Client: The target is TOG array regulator of axonemal microtubules protein 1-like, from Euteleostomi, possibly a single domain of it, and the binder is a 64-residue minibinder.
Target sequence: MDQELDTTVKVLLHKAGESNTFIREDVDKALRAMVSHVTPARAIVSLINGGQSHLHIAVRRCTAQHLSDVVEFMEPERILSGTKDMADRILPAAAKFAQDSSQETR
Starting binder, our first template: SFSDEIVEALFEADKKGVSDDELDKYLDKIVENGEATKKVIRLAIQQGNAKILNRLVKELKAFQ

Predicted complex (target, then binder):
Amino acid sequence: MDQELDTTVKVLLHKAGESNTFIREDVDKALRAMVSHVTPARAIVSLINGGQSHLHIAVRRCTAQHLSDVVEFMEPERILSGTKDMADRILPAAAKFAQDSSQETR
Amino acid sequence: SFSDEIVEALFEADKKGVSDDELDKYLDKIVENGEATKKVIRLAIQQGNAKILNRLVKELKAFQ
């Protein structure tokens, strides 16, 4: 079950929204460490779940950066070979995240 | 590289306001290339470009 990861990612992302520079750097280190220990698909879902619908732009920016980093490390053939899961679940959730972030950039 | 060039062209076309059908022509080529697909996903997330992500989803489903 993924509940421990999701809970921890959510807590860390909330701290990114509340933080000064020192706390933000620690949050980034912790998030990078955690996502490096799971599959990229698991990491993406947890980041979206923890960062989606968050009101603070700093949280959404942190979420977007970590999502982008996870995708950067994925093997290209894994992205294409996982097309059903990517197309049916992961990318639609990322699109909703992107929509919410765009509205808040005012 | 090819992946850089096609991705740049997609986002340039989007800025110009071309039709969704025109964007889909770029995305048809992009979904054949895992590196190009990665770059589109990363950039659209960072830019908050939900339209490109939704069009990519449509093209990935058709590609299957």
Structures and binding changes alike are what a computational model predicts; none of them has been observed in an experiment.

Client: Is the G34L, K38L variant predicted to bind the target more strongly?

Consultant: No, it is predicted to bind far more weakly, so the template stays as it is. Both residues sit on the binder's helix 3. K38 hydrogen-bonds to the backbone of the target's E72 and M74 and lies against E72, P76 and I79, while G34 only grazes P76 and L80. With both leucines in place, the model no longer settles on a reliable arrangement. Leucine can't replace lysine's charge or hydrogen bonds, which probably matters, though the pair can't be separated.

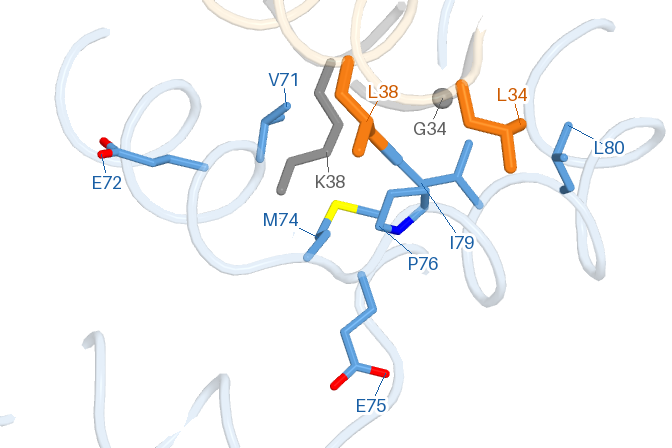
The binder's K38L and G34L, with old side chains gray, new ones orange, and target residues V71, E72, M74, E75, P76, I79 and L80 blue. In every panel, a dashed line is a polar contact in that particular model; the description keeps to bonds found in a majority of the models.

Client: What would you expect if Q46S and N54Y were applied to the same template and then tested against the target?

Consultant: Expect weaker binding, by the model's prediction; neither replacement is kept. On helix 3, Q46 hydrogen-bonds to the target's S68 and rests on it, and the shorter S46 loses that contact. On helix 4, N54 has only a glancing touch on the target's A95, which Y54 turns into a real contact. Elsewhere, the binder's K38 loses P76 and its I45 loses A94. The likely reading is that the gain at A95 doesn't make up for what is lost.

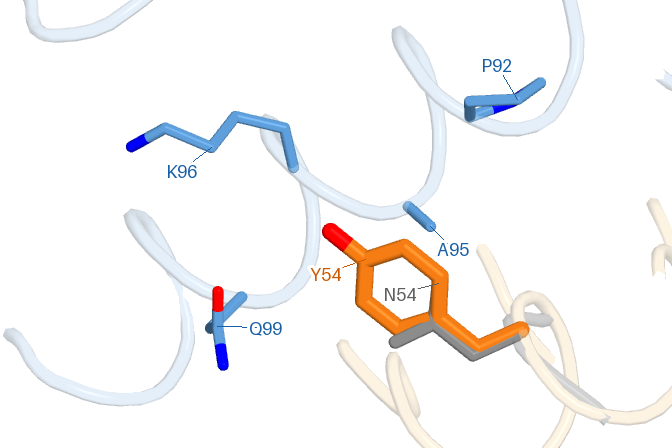
The binder's N54Y beside target residues P92, A95, K96 and Q99.

Client: And E35D with K38T: how would that change the interaction with the target?

Consultant: It would weaken it greatly, the model predicts, so the template is unchanged. E35, on helix 3, sits against the target's P76, and K38 has the hydrogen bonds and contacts already described. The modelled complex becomes too uncertain to show what D35 and T38 do instead. Threonine is shorter than lysine and uncharged, so it probably can't do K38's job, but E35D may contribute too.

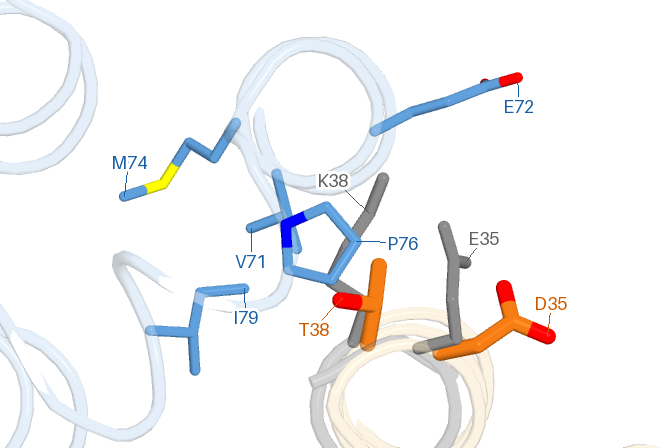
The binder's K38T and E35D near target residues V71, E72, M74, P76 and I79.

Client: Could A44L together with N54S weaken the interaction with the target?

Consultant: Yes, it likely weakens it, and the predicted drop is large. The template stands. A44, on helix 3, has no lasting contact with the target, and N54, on helix 4, only brushes A95. The model can't place the new variant dependably. Such small contacts don't explain so large a loss, and the pair leaves open which replacement is responsible.

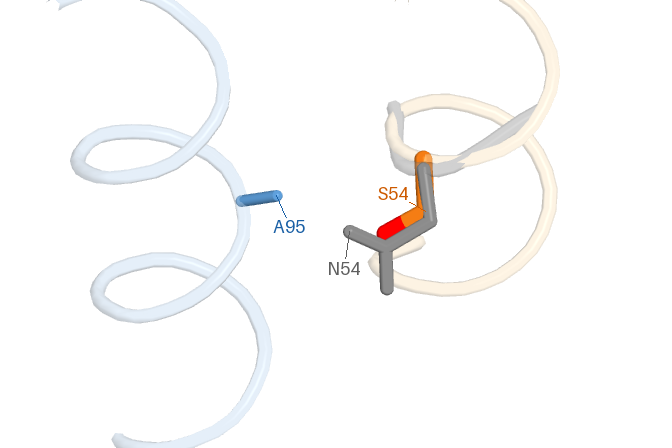
The binder's N54S near target residue A95.

Client: What's L53R plus L56M likely to do to binding?

Consultant: Likely diminish it, by a large predicted margin, so neither is carried forward. Both leucines are on helix 4. L53 nestles against the target's A94 and A95, and L56 lightly meets L91. No trustworthy arrangement survives the change. Putting arginine's charge where leucine meets two alanines is the probable problem; L56M is a milder swap, but its share is unknown.

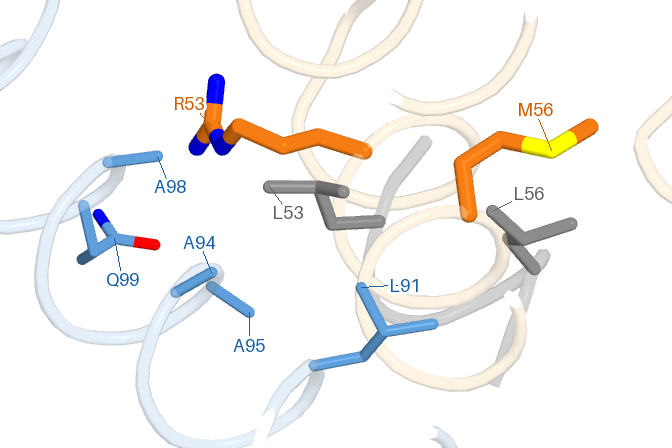
The binder's L53R and L56M, laid onto the earlier design's pose, near target residues L91, A94, A95, A98 and Q99.

Client: Is the I41T, A44Q variant predicted to bind the target more strongly?

Consultant: No, it is predicted to bind much more weakly, and the template holds. I41, on helix 3, fits against the target's V71 and L91; A44, on the same helix, makes no stable contact. The model loses its grip on how the variant docks. Threonine is smaller and more polar than isoleucine, so it probably suits those two nonpolar neighbors less well. A44Q may add to the damage.

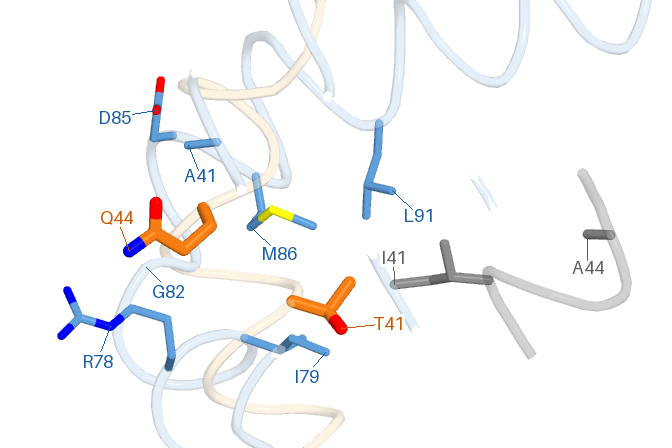
The binder's I41T and A44Q, laid onto the earlier design's pose, near target residues A41, R78, I79, G82, D85, M86 and L91.

Client: What would you expect if I45T and L60Q were applied and then tested against the target?

Consultant: Expect much weaker binding, according to the prediction; both are dropped. I45, on helix 3, is in contact with the target's A64, L67 and A94. L60, on helix 4, makes faint contact with T83, A87 and L91. The variant's modelled placement is unreliable, so its new contacts can't be read. Both replacements add polarity beside largely nonpolar residues, a plausible cause, but nothing here tells them apart.

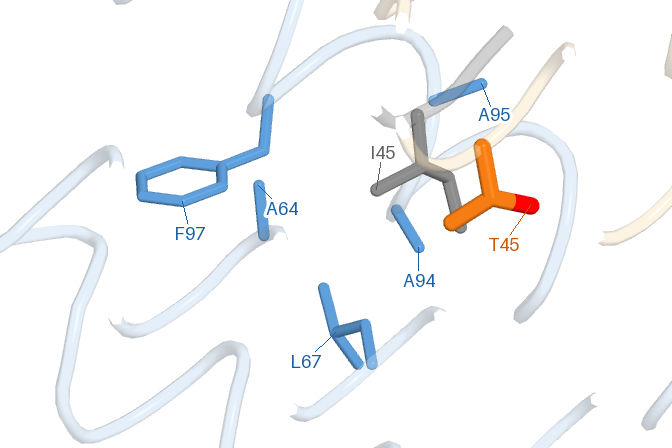
The binder's I45T near target residues A64, L67, A94, A95 and F97.

Client: How would E35V and R42H change the interaction with the target?

Consultant: They would weaken it, the model predicts, and the template remains. On helix 3, V35 keeps E35's contact with the target's P76. R42, on the same helix, forms a salt bridge with E72 and also meets S68 and V71. H42 gives up the salt bridge and V71, though it hydrogen-bonds to the backbone of S68. Losing the charge pairing with E72 is the likelier reason, since P76 is still covered.

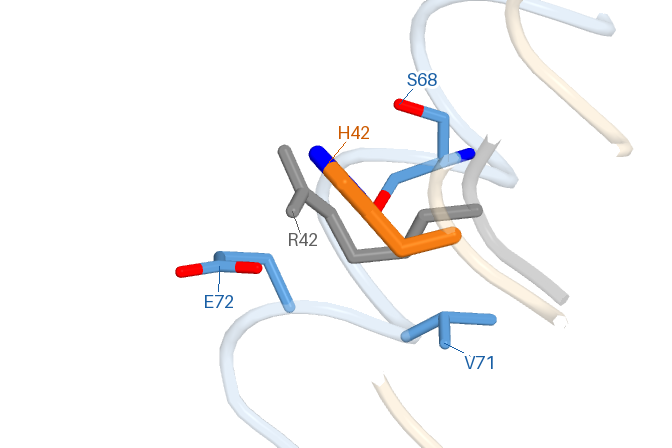
The binder's R42H near target residues S68, V71 and E72.

Client: Could E32V with Q64V weaken the interaction with the target?

Consultant: Yes, it likely weakens it in the model's view, so the template is kept. E32, on helix 2, barely reaches the target's L80, and V32 does no more. Q64, in the loop at the binder's end, goes from a slight touch on T83 to a fuller contact as V64. On contacts alone this looks harmless or even helpful, so they don't explain the loss.

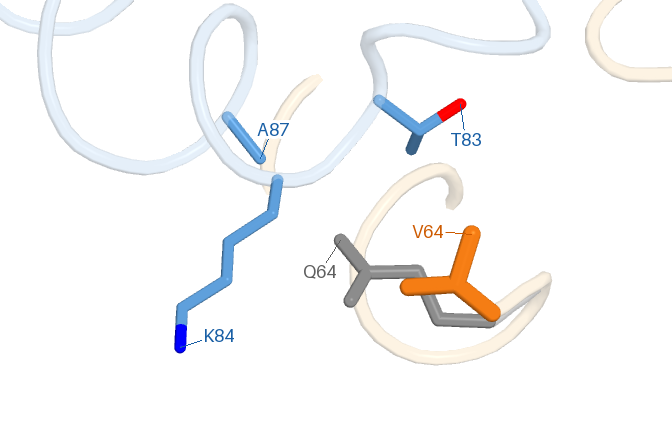
The binder's Q64V near target residues T83, K84 and A87.

Client: What's Q47N, on its own, likely to do to binding?

Consultant: Likely nothing, by prediction, and the template stays with Q47. The residue lies in the loop between helices 3 and 4 and has no lasting contact with the target, before or after. Asparagine is a slightly shorter side chain of the same polar kind, so a neutral result makes sense.

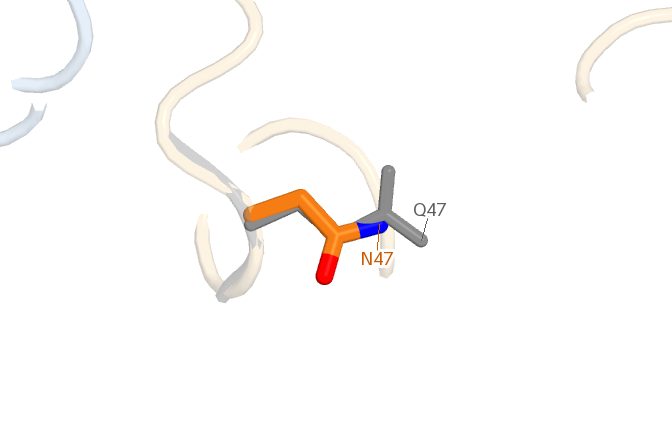
The binder's Q47N, where no target residue is close enough to be drawn.

Client: Is the N54L, V57A variant predicted to bind the target more strongly?

Consultant: Yes, it appears to bind more strongly in the model, and both replacements enter the template. On helix 4, L54 makes a proper contact with the target's A95, where N54 only skimmed it. A57 keeps V57's contacts with A87 and L91 but gives up P92. Nearby, the binder's A50 gains A95 and its L56 gains L91. A nonpolar side chain facing A95 probably helps, though the credit belongs to the pair.

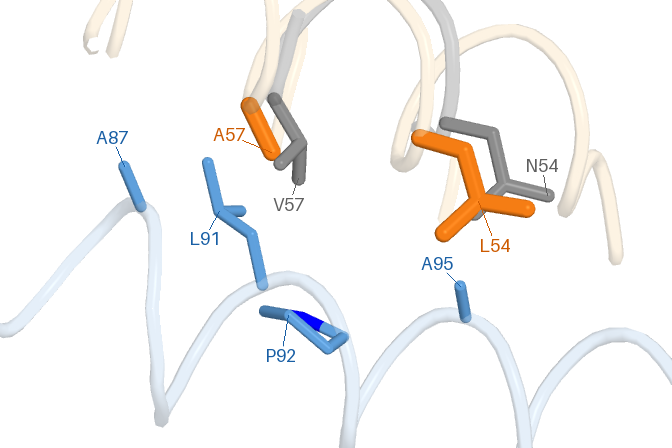
The binder's V57A and N54L near target residues A87, L91, P92 and A95.

Client: On that new template, what would you expect if Q46L and K61R were applied and then tested against the target?

Consultant: Expect stronger binding, the model suggests; both join the template. On helix 3, L46 loses Q46's hydrogen bond to the target's S68 but still touches S68 and adds A64. On helix 4, R61 keeps K61's salt bridge with D88 and its contact with A87, and adds a hydrogen bond to A87's backbone. Nonpolar contact at 46 and a retained positive charge at 61 are both plausible contributors, with no way to split them.

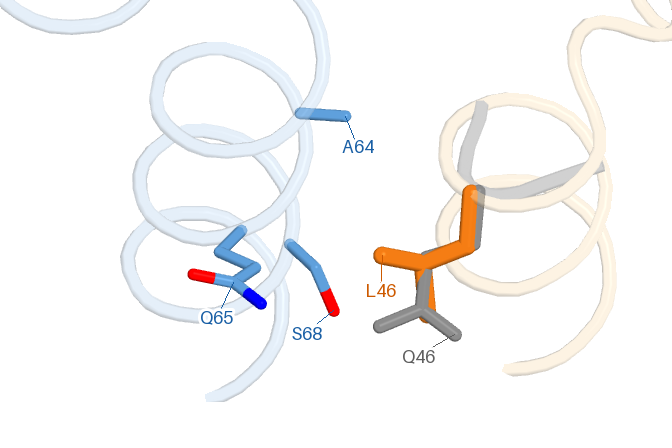
The binder's Q46L near target residues A64, Q65 and S68.

Client: How would A50N and L60Y change the interaction with the target?

Consultant: They would weaken it greatly, by prediction, so the template keeps A50 and L60. Both are on helix 4. N50 retains A50's contacts with the target's A95, A98 and Q99, and Y60 extends L60's contact with T83 to M86, A87 and L91. Elsewhere, the binder's I45 gains F97 and F63 gains T83, while K38 loses P76, L46 loses S68 and A57 loses A87. Those modest losses don't account for so large a drop; more contact at 60 plainly isn't enough.

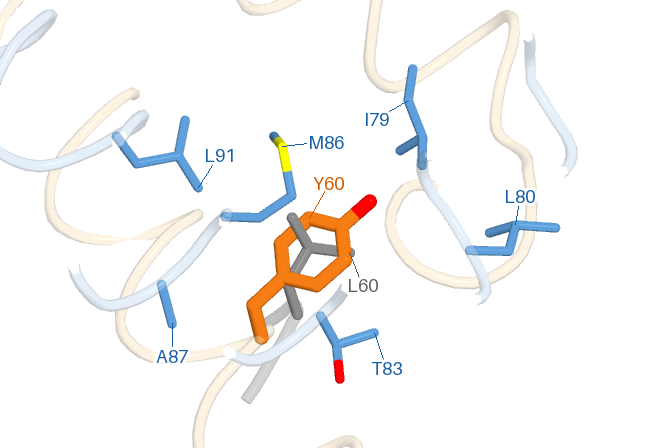
The binder's L60Y near target residues I79, L80, T83, M86, A87 and L91.

Client: Could T37V, by itself, weaken the interaction with the target?

Consultant: Unlikely; it should stay similar, the model predicts, and T37 remains in the template. This helix 3 residue rests on the target's I79, and V37 does the same. The two side chains are close in size, which probably explains why the swap matters so little.

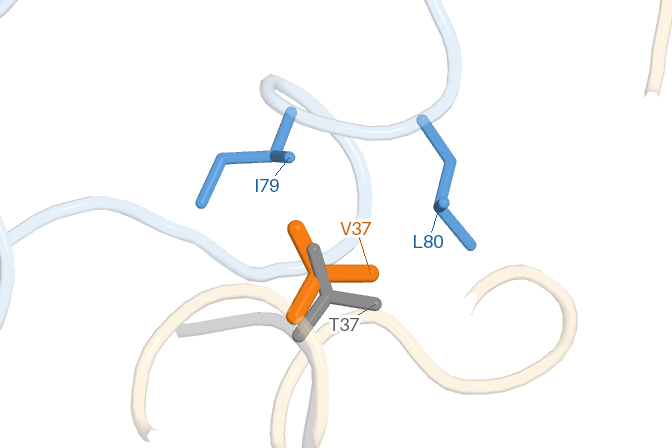
The binder's T37V near target residues I79 and L80.

Client: What's G48P, also alone, likely to do to binding?

Consultant: Likely enhance it, in the model's prediction, and P48 becomes part of the template. In the loop between helices 3 and 4, G48 just grazes the target's A98 and S102. P48 makes firm contact with both and adds S101. The binder's T37 also picks up L80, while I45 lets go of A94. Glycine has no side chain, so proline's extra surface is the likely source of the gain, and here the single replacement earns the credit.

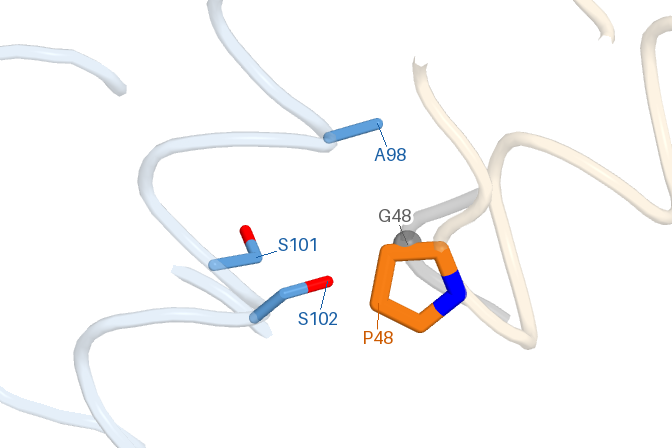
The binder's G48P near target residues A98, S101 and S102.

Client: Is the A57H, L60E variant predicted to bind the target more strongly?

Consultant: No, it is predicted to bind far more weakly, and the template is unchanged. On helix 4, H57 keeps A57's contacts with the target's A87 and L91, adds P92, and hydrogen-bonds to A87's backbone. E60 trades L60's contacts with T83 and M86 for L91. The binder's I41 gains M86 and I45 gains A94, but T37 loses L80, A50 loses A95 and R61 loses its hydrogen bond to A87. A negative charge among nonpolar neighbors at 60 is a plausible cause, though A57H is not cleared.

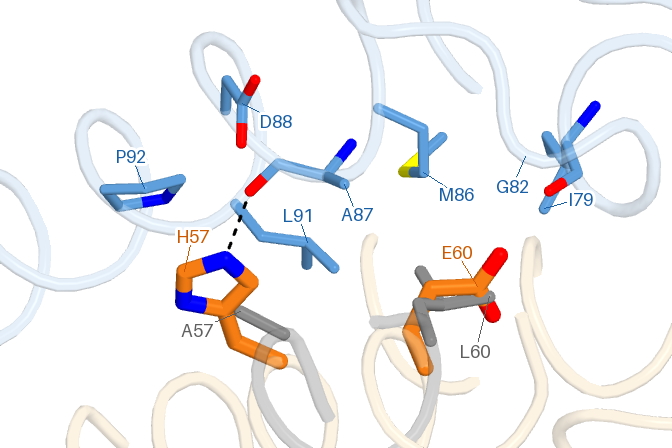
The binder's A57H and L60E near target residues I79, G82, M86, A87, D88, L91 and P92.

Client: Which design is best overall, then?

Consultant: The template carrying Q46L, G48P, N54L, V57A and K61R, which is predicted to bind far more strongly than the starting design, with a confidently modelled interface.
Final binder: SFSDEIVEALFEADKKGVSDDELDKYLDKIVENGEATKKVIRLAILQPNAKILLRLAKELRAFQ

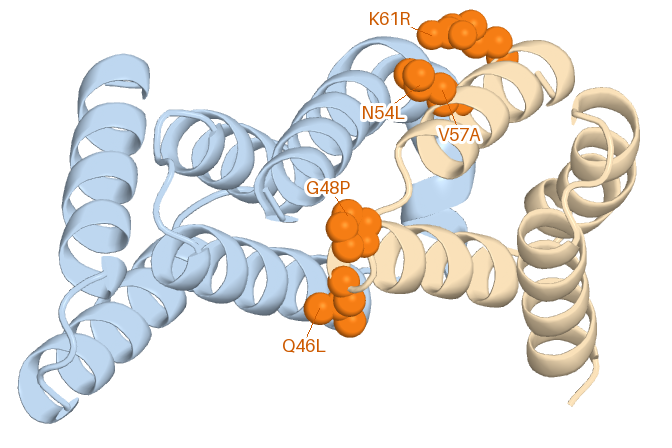
The whole final complex, target pale blue and binder pale orange, with side chains that differ from the start shown as orange spheres.

Client: So what does this target want from a binder?

Consultant: The predictions favor nonpolar side chains through the middle of helices 3 and 4. I41 meets the target's V71 and L91, I45 meets A64 and L67, and L53 meets A94 and A95. Polar or charged swaps there all come out far worse, though always alongside a second replacement. L60 belongs with them: glutamine, tyrosine and glutamate each appear in a strongly losing pair.

Around that core, positive charge is favored opposite the target's acidic residues: R42 with E72, and R61 with D88. K38 looks worth keeping for its hydrogen bonds to the backbone of E72 and M74, since both variants lacking it fare badly, again in pairs.

At 46 and 54, leucine appears in winning pairs, while serine at either position, or tyrosine at 54, appears only in losing ones. Alanine at 57 is likewise part of a winning pair. Proline at 48 has the clearest support, because it is tested alone. T37 and Q47 tolerate a close substitute.

What to avoid is polarity or charge against the nonpolar surface, and trust in contacts alone: tyrosine at 60 touches more of the target and is still in a variant predicted to bind far more weakly.